Scientist: What surface does this minibinder cover on its target, a DUF6647 domain-containing protein from a marine metagenome?

The target is: MIELVMGLMIWISTQTGWPVPEPPEIVYIESSQEMFLLSNDCHNEPNQPICSTYNPDHSNILGLYNNEIKTIFLEKDFWWASVRDQSILLHELVHHMQYTKNWEHYRKKCKGDIEKEAYDLQEKWLAIRGLDLGKTIDLGPLMRHVLTQCDIM

The starting binder is: VSPARRRAINKRAREIARAIDDVADDPDGRDDYRADGLEQLALLIEAGLSEEKAERLRSRIESAFGDR

Modelled complex:
């Protein structure tokens, strides 16, 4: 695990020029439903339509980064040898590196722009391996646009 | 369906409509945009989006990404 984390952060550093920070804490969440709710901020915004769409037959591993405690939360079924799961970890490590590099900037930055930066790096990392981001993590292009929008919506 | 939930459903529908307008001129990936749009619409219908708003969003998806 630590070798994977450091290798991914080194790769991100080569792409961004950002310094490589101390690794974050990694915590596994045992409930796939709880991970889904956390990843979509359903405890704070329970009325989001996505919060009622959890489907155990489509158990996608989602990562979550909490910048206040420098911790990545992973679903308990995270498999370190899975390229898909490594790319999800990479996405959260981008967030760790963003906030460690410039806390005040990223706290004020539009969430959509923060996510776009992470998705663009995740996409590049997967593309080197011959994989499409959207197909790999089941993210359609329209929804990707929604998640990376910055505005008053 | 609570008023807060209704507002959240309608807000997501507007976000999708805005995204459709933003990408409608992109000739690449039109079939993928349509499929994604219809999937997101189905999720909103399941969550409680009204028939009237669902049909308007469907029409917007097909107008932007459907057959020409």
């Amino acid at each position: 695990m630590i070798e994977l984390v450091m290798g991914l952060m080194i790769w991100i550093s080569t792409q961004t020029g950002w310094p490589v920070p101390e690794p974050p804490e990694i915590v596994y969440i045992e409930s796939s439903q709880e991970m889904f709710l956390l990843s979509n901020d359903c405890h704070n915004e329970p009325n989001q339509p996505i919060c009622s769409t959890y489907n155990p037959d489509h158990s996608n591993i989602l990562g979550l980064y909490n910048n206040e405690i420098k911790t990545i939360f992973l679903e308990k079924d995270f498999w370190w040898a899975s390229v898909r799961d490594q790319s999800i970890l990479l996405h959260e490590l981008v967030h760790h590196m963003q906030y460690t590099k410039n806390w005040e900037h990223y706290r004020k930055k539009c969430k959509g722009d923060i996510e776009k930066e992470a998705y663009d790096l995740q996409e590049k990392w997967l593309a080197i391996r011959g994989l499409d981001l959207g197909k790999t993590i089941d993210l359609g292009p329209l929804m990707r646009h929604v998640l990376t929008q910055c505005d008053i919506m | 369906v609570s008023p807060a939930r209704r507002r959240a459903i309608n807000k997501r529908a507007r976000e999708i409509a805005r995204a459709i307008d933003d990408v409608a001129d992109d000739p690449d990936g039109r079939d993928d945009y349509r499929a994604d749009g219809l999937e997101q619409l189905a999720l909103l219908i399941e969550a409680g989006l009204s028939e009237e708003k669902a049909e308007r969003l469907r029409s917007r998806i097909e107008s932007a990404f459907g057959d020409r």

Colleague: Its two helices cover two target patches, one around Pro49 and Thr53, the other a largely hydrophobic helical stretch carrying Pro141, Leu142, Met143 and His145. All the structures and binding outcomes we discuss are computed rather than measured.

Scientist: Each design modifies the incumbent, the best binder so far. What about changing binder Ile20 to Gln and Leu44 to Ile? They touch target Leu142 and Pro49, respectively.

Colleague: Predicted binding is far weaker, with no reliable placement of the binder. A polar amide may suit Leu142 poorly, though either replacement could be responsible. The starting design remains the incumbent.

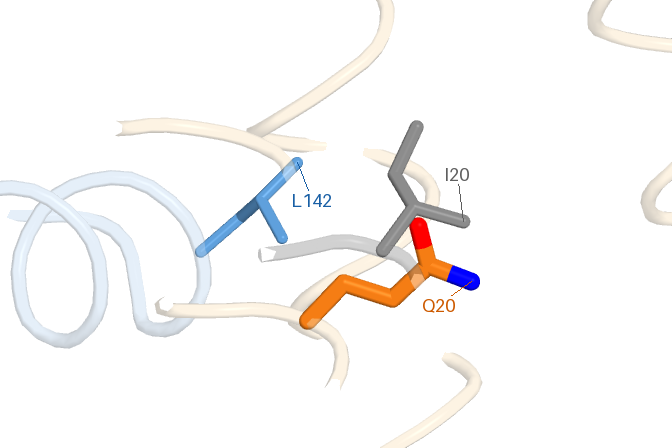
Ile20 to Gln is laid onto the earlier pose near target Leu142, with the old side chain gray, the new orange and target residues blue. Here and below, any dashes link polar atoms that lie close in one sampled model; a bond that most other predictions lack is treated as absent in the text.

Scientist: And Asp32 to Leu with Asp36 to Tyr? Asp32 touches target Pro141, while Asp36 lies against Gly140, Pro141 and Leu142 and hydrogen-bonds to the backbone of Leu142 and Met143.

Colleague: That is expected to be a far weaker binder, and its position is uncertain. Asp36 probably caps the exposed backbone amides where the target helix begins, a job ill suited to bulky tyrosine.

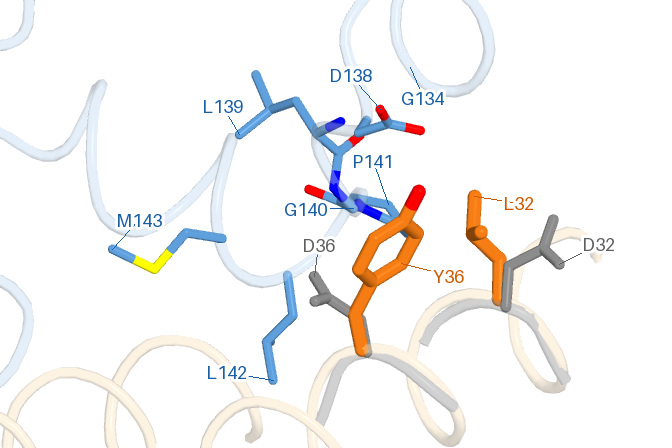
Asp36 to Tyr and Asp32 to Leu are overlaid on the earlier pose near target Pro141, Leu142 and Met143.

Scientist: What about Arg12 to Lys and Asp32 to Glu, which contact target Pro49 and Pro141?

Colleague: Predicted binding is about the same, so the incumbent stays. Lys12 grazes target Met143, and Glu32 still meets Pro141. Both keep their charge, which may explain the tolerance.

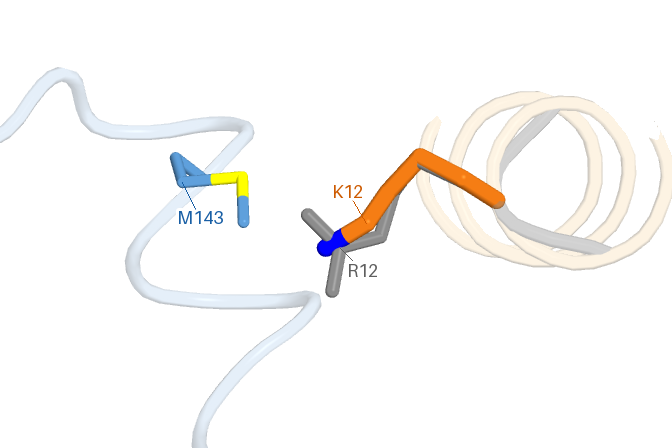
Arg12 to Lys appears near target Met143, with the old binder laid onto the new pose.

Scientist: Suppose we change Ala19 to Glu and Ile20 to Leu. Both touch target Leu142 from the first helix, and Ala19 also meets His145.

Colleague: Predicted binding is much weaker, with no trustworthy arrangement. Alanine's snug site may have no room for a larger, charged side chain.

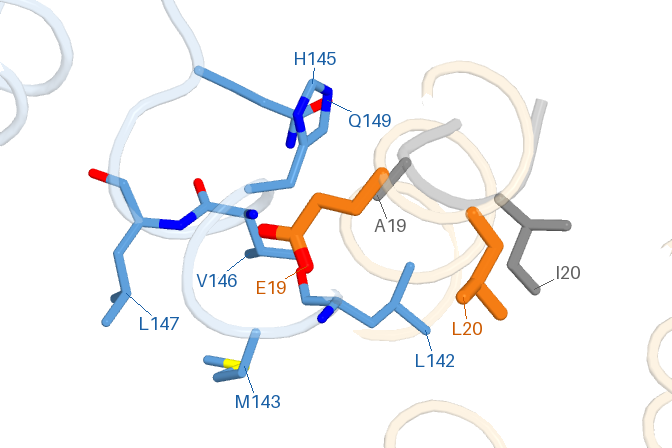
Ala19 to Glu and Ile20 to Leu are overlaid on the earlier pose near target Leu142, His145 and Val146.

Scientist: How about Arg5 to Asp, Glu15 to Arg and Asp36 to Glu? Arg5 touches target Asn47 and hydrogen-bonds to Ser52, Glu15 brushes Val146 and Gln149, and Asp36 makes those backbone bonds.

Colleague: This is expected to be a weaker binder. Glu36 keeps the bonds and Arg15 reaches target Val146 and Ile152, but Asp5 only skims Ser52 and Thr53. Binder Ala19 loses Leu142 and Asp32 loses Pro141, so the longer glutamate may displace its neighbors.

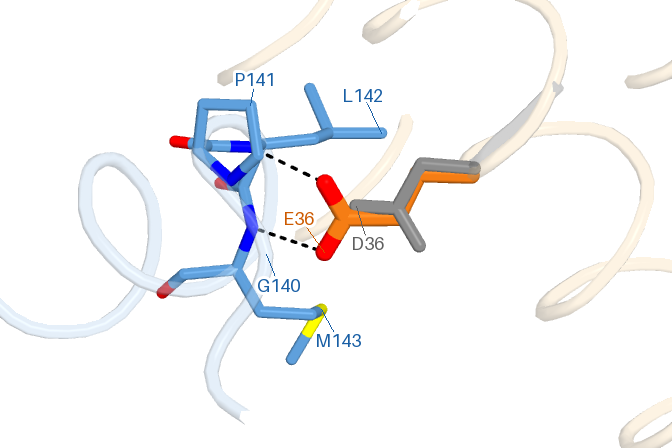
Asp36 to Glu appears by target Gly140 through Met143, with the old binder laid onto the new pose.

Scientist: What of Ser2 to Gln, Val23 to Gln and Leu44 to Lys? Ser2, in a loop, grazes target Asn47, while Val23 meets His145 and Leu44 meets Pro49.

Colleague: Predicted binding is far weaker, and no dependable complex emerges. Two hydrophobic contact residues become polar or charged, which plausibly costs packing on both patches.

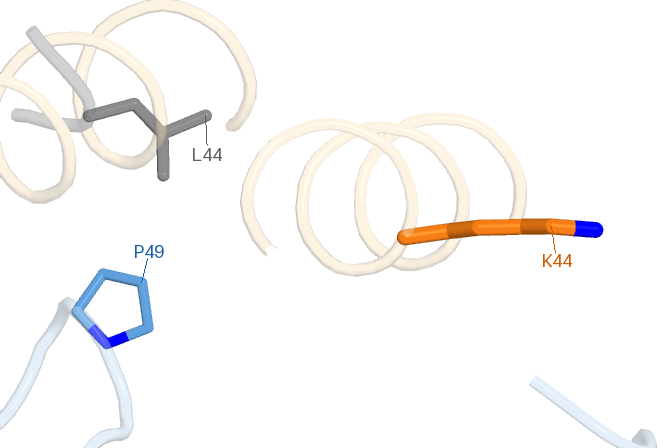
Leu44 to Lys is overlaid on the earlier pose beside target Pro49.

Scientist: And Tyr33 to Phe with Asp36 to Leu? Tyr33 rests against target Pro141 and Leu142, beside the aspartate's backbone bonds.

Colleague: A much weaker binder is expected, with its placement unresolved. Leucine's side chain cannot accept hydrogen bonds, making it the likelier cause.

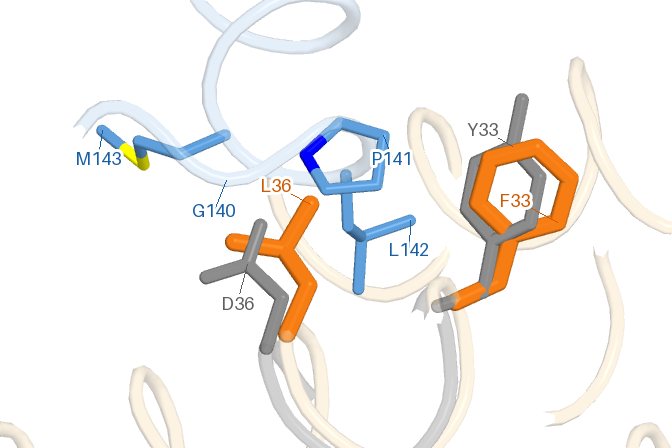
Asp36 to Leu and Tyr33 to Phe are overlaid on the earlier pose near target Gly140 through Met143.

Scientist: What if Asp36 to Leu comes with Arg18 to Asn, where the arginine touches target Met153?

Colleague: Again predicted binding is far weaker, without a reliable structure. Both designs lose the Asp36 carboxylate, which points to its backbone bonds, though neither isolates it.

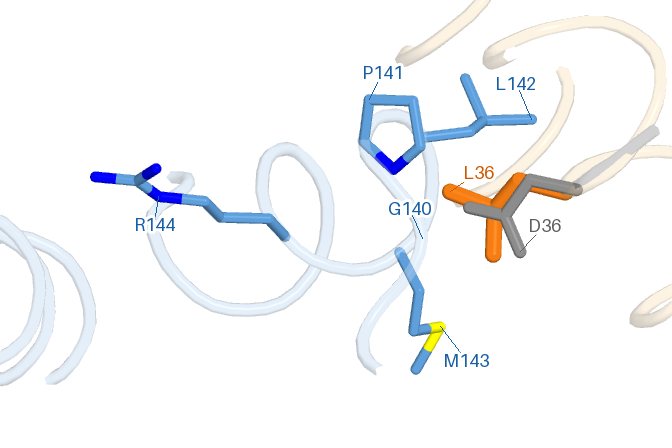
Asp36 to Leu is overlaid on the earlier pose near target Gly140 through Arg144.

Scientist: Consider Arg18 to Glu, Ile20 to Leu and Leu43 to Ala. Their target partners are Met153, Leu142 and Thr53.

Colleague: Predicted binding is weaker. Glu18 hardly reaches Met153, Leu20 keeps Leu142, and Ala43 meets target His58, to which binder Glu46 now hydrogen-bonds. Ala19 loses Leu142, so looser packing may outweigh the added bond.

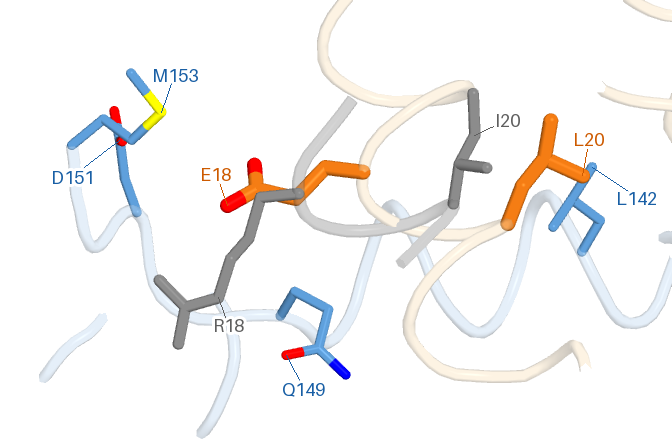
Arg18 to Glu and Ile20 to Leu are shown with target Leu142, Asp151 and Met153.

Scientist: How about Glu15 to Gln, at the edge of target Val146 and Gln149, with Ala19 to Leu, against Leu142 and His145?

Colleague: That is expected to be a far weaker binder, with no clear docking position. Leucine is hydrophobic, so together with the glutamate result this suggests size matters at position 19.

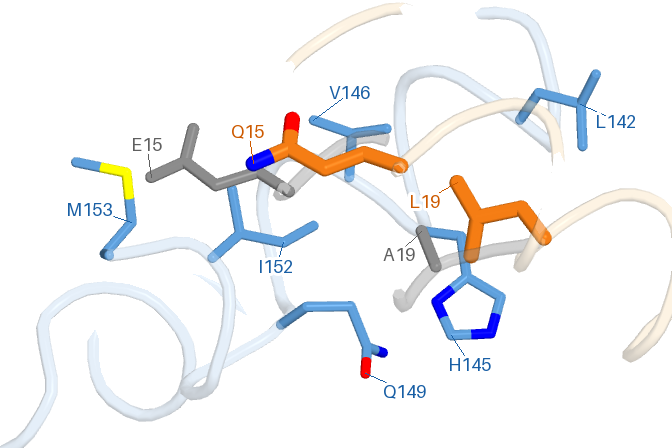
Ala19 to Leu and Glu15 to Gln are shown with target Leu142, His145 and Val146.

Scientist: And Ile20 to Asn with Leu44 to Ala, at the contacts with target Leu142 and Pro49?

Colleague: Predicted binding is much weaker, and the new contacts are uncertain. Both replacements remove hydrophobic surface that probably helps cover those nonpolar target residues.

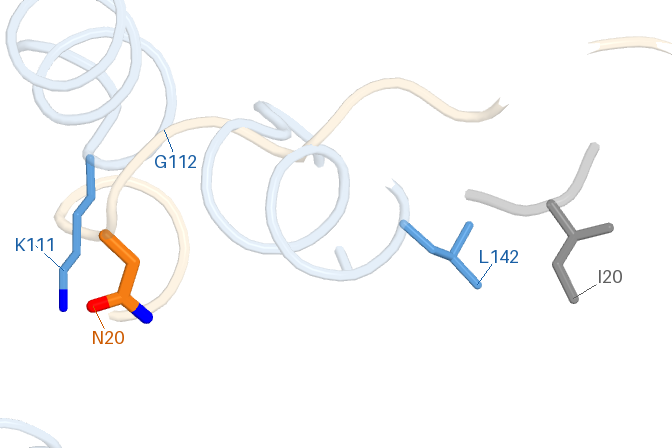
Ile20 to Asn is overlaid on the earlier pose near target Lys111, Gly112 and Leu142.

Scientist: What about Arg18 to Trp, Ala19 to Thr and Tyr33 to Phe? The originals cover target Met153, Leu142, His145 and Pro141 between them.

Colleague: The design is expected to be a weaker binder. Trp18 meets target Asp151 and Ile152, Thr19 adds Val146, and Phe33 adds His145. However, binder Asp22 loses its contact and hydrogen bond with His145, perhaps because of the extra bulk nearby.

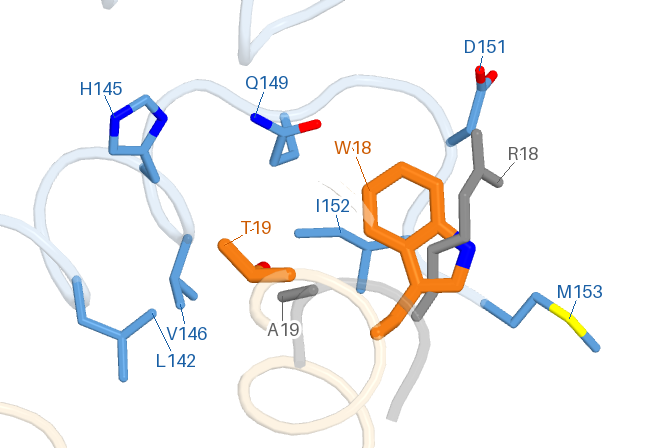
Ala19 to Thr and Arg18 to Trp are shown with target His145, Val146, Asp151 and Ile152.

Scientist: Take Glu15 to Thr, Ile16 to Met and Asp22 to Leu. The first two lightly touch target Val146, and Asp22 bonds to His145.

Colleague: Predicted binding is weaker. Thr15 meets target Val146 and Ile152 and bonds through its backbone to Gln149, while Met16 remains marginal. Leu22 only brushes Gln149, and Ala19 loses Leu142. Giving up the histidine bond is a plausible cost.

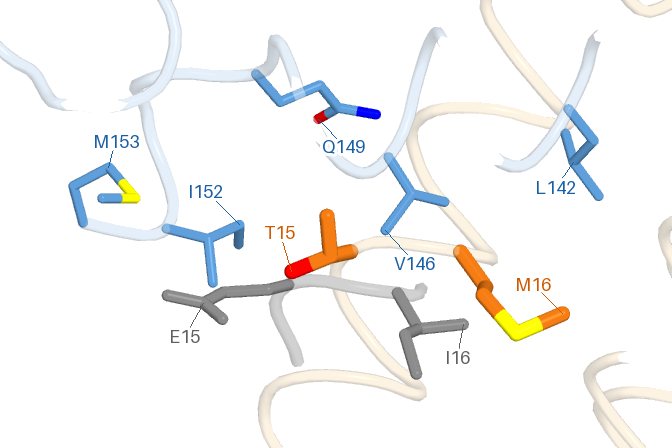
Glu15 to Thr and Ile16 to Met are shown with target Leu142, Val146, Gln149 and Ile152.

Scientist: And Ala4 to Val, Arg5 to Leu and Glu15 to Arg? Ala4 grazes target Asn47, Arg5 engages Asn47 and Ser52, and Glu15 skims Val146.

Colleague: Predicted binding is essentially unchanged, so the starting design stays. The binder shifts: Val4 meets target Pro49 and Ile50, Leu5 brushes Tyr54, and Arg15 lies against Val146 and bonds to its backbone. These gains may simply offset the lost Ser52 bond.

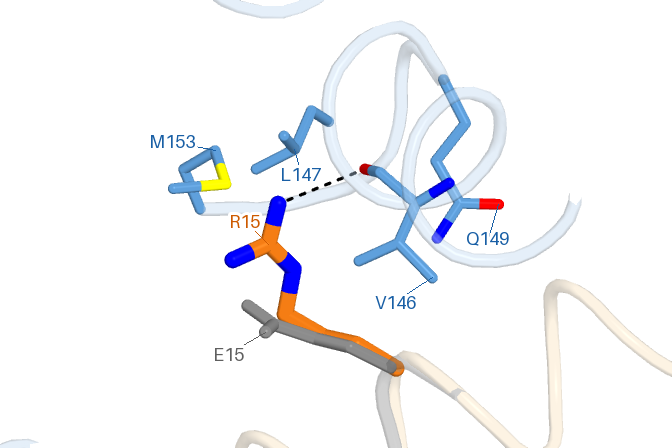
Glu15 to Arg appears near target Val146 and Gln149, with the old binder laid onto the new pose.

Scientist: What of Ala8 to His, at target Asn47, and Tyr33 to Trp, at Pro141 and Leu142?

Colleague: A weaker binder is expected. His8 meets target Ile50 and Thr53, and Trp33 adds His145, but binder Ala19 loses Leu142 and Asp32 loses Pro141. The larger rings may disturb the close fit.

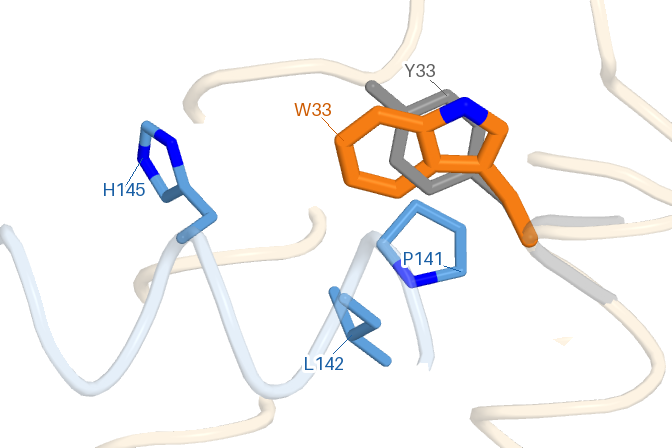
Tyr33 to Trp appears by target Pro141, Leu142 and His145, with the old binder laid onto the new pose.

Scientist: How about Arg18 to Gln and Leu43 to Lys, which touch target Met153 and Thr53?

Colleague: Predicted binding is stronger, and this becomes the incumbent. The binder shifts, leaving Gln18 without a consistent partner and Lys43 just reaching target Asn60. Those contacts don't explain the gain.

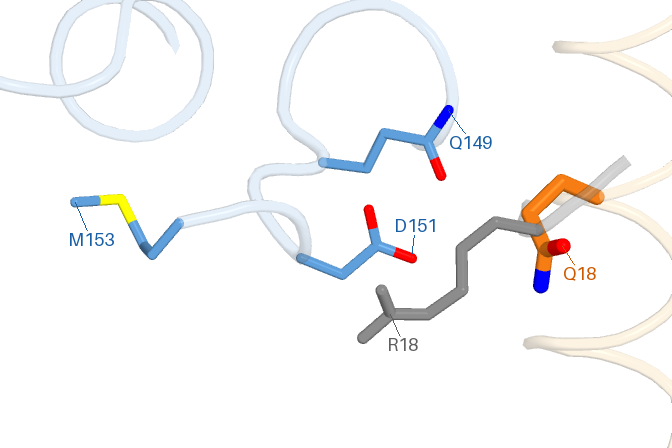
Arg18 to Gln is shown with target Gln149, Asp151 and Met153.

Scientist: From there, what about Ala8 to Leu, Glu15 to Gln and Gln18 to Arg? Ala8 now grazes target Tyr54, Glu15 rests on Val146, and Gln18 has no regular contact.

Colleague: This is expected to be a stronger binder, and all three carry forward. Leu8 covers target Ile50 and Thr53, Gln15 meets Val146 and Ile152, and Arg18 also meets Ile152. Added packing on both patches probably helps, though no replacement can take sole credit.

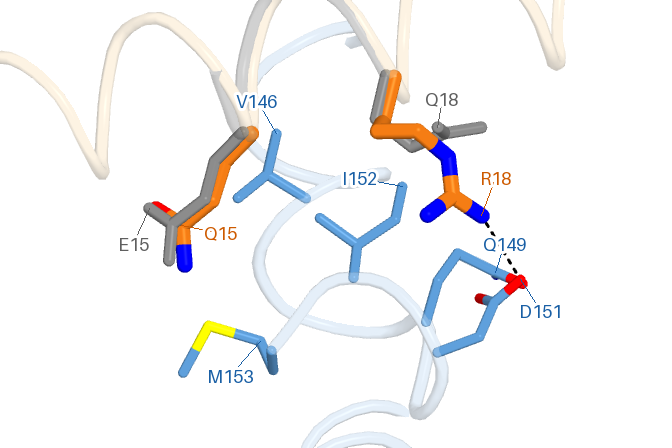
Glu15 to Gln and Gln18 to Arg are shown with target Val146, Asp151 and Ile152.

Scientist: And Ala19 to Gly with Lys43 to Leu? Ala19 sits against target Leu142 and His145, and Lys43 now brushes His58.

Colleague: Predicted binding is about the same, so the incumbent stays. Gly19 only skims target Leu142, His145, Val146 and Ile152, Leu43 grazes Asp57, and binder Gln15 loses Val146. Position 19 seems to tolerate shrinking better than growing, although Leu43 could be compensating.

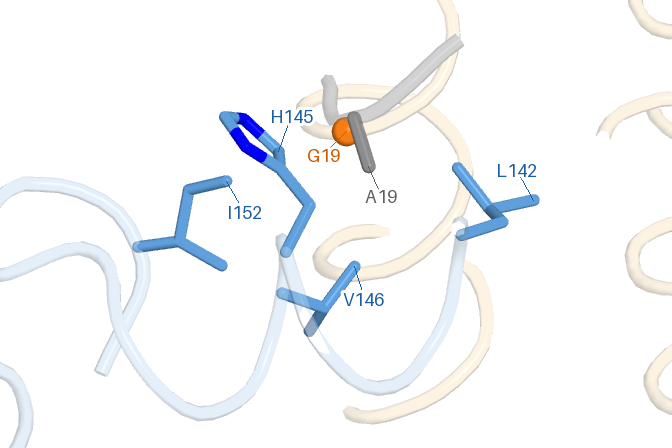
Ala19 to Gly is shown with target Leu142, His145, Val146 and Ile152.

Scientist: Which design is best overall?

Colleague: The one carrying Ala8 to Leu, Glu15 to Gln and Leu43 to Lys, with Arg18 restored. It is expected to be a far stronger binder than the start, and its interface is confidently modelled.

Its sequence is: VSPARRRLINKRARQIARAIDDVADDPDGRDDYRADGLEQLAKLIEAGLSEEKAERLRSRIESAFGDR

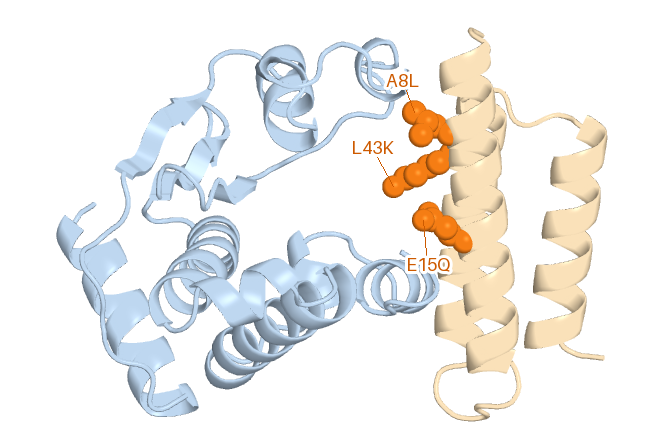
The final complex shows the target in pale blue and the binder in pale orange, with side chains that differ from the start as orange spheres.

Scientist: So what does this target want from a binder?

Colleague: The predictions favor short carboxylates at binder position 36, for the backbone of target Leu142 and Met143, and at 22, for His145. Around them, they favor a small residue at 19, with Ile20, Val23 and Tyr33 covering target Pro141, Leu142 and His145. Hydrophobic Leu8 extends the interface over target Ile50 and Thr53, while the long side chains of Gln15 and Arg18 reach Ile152. The preference at 43 is unclear.

Because the replacements come in groups, these are inferences. They argue against bulk at 19, polar residues at 20 or 23, and replacing either hydrogen-bonding aspartate. Extra contacts do not appear to pay when they loosen the fit around target Leu142 and His145.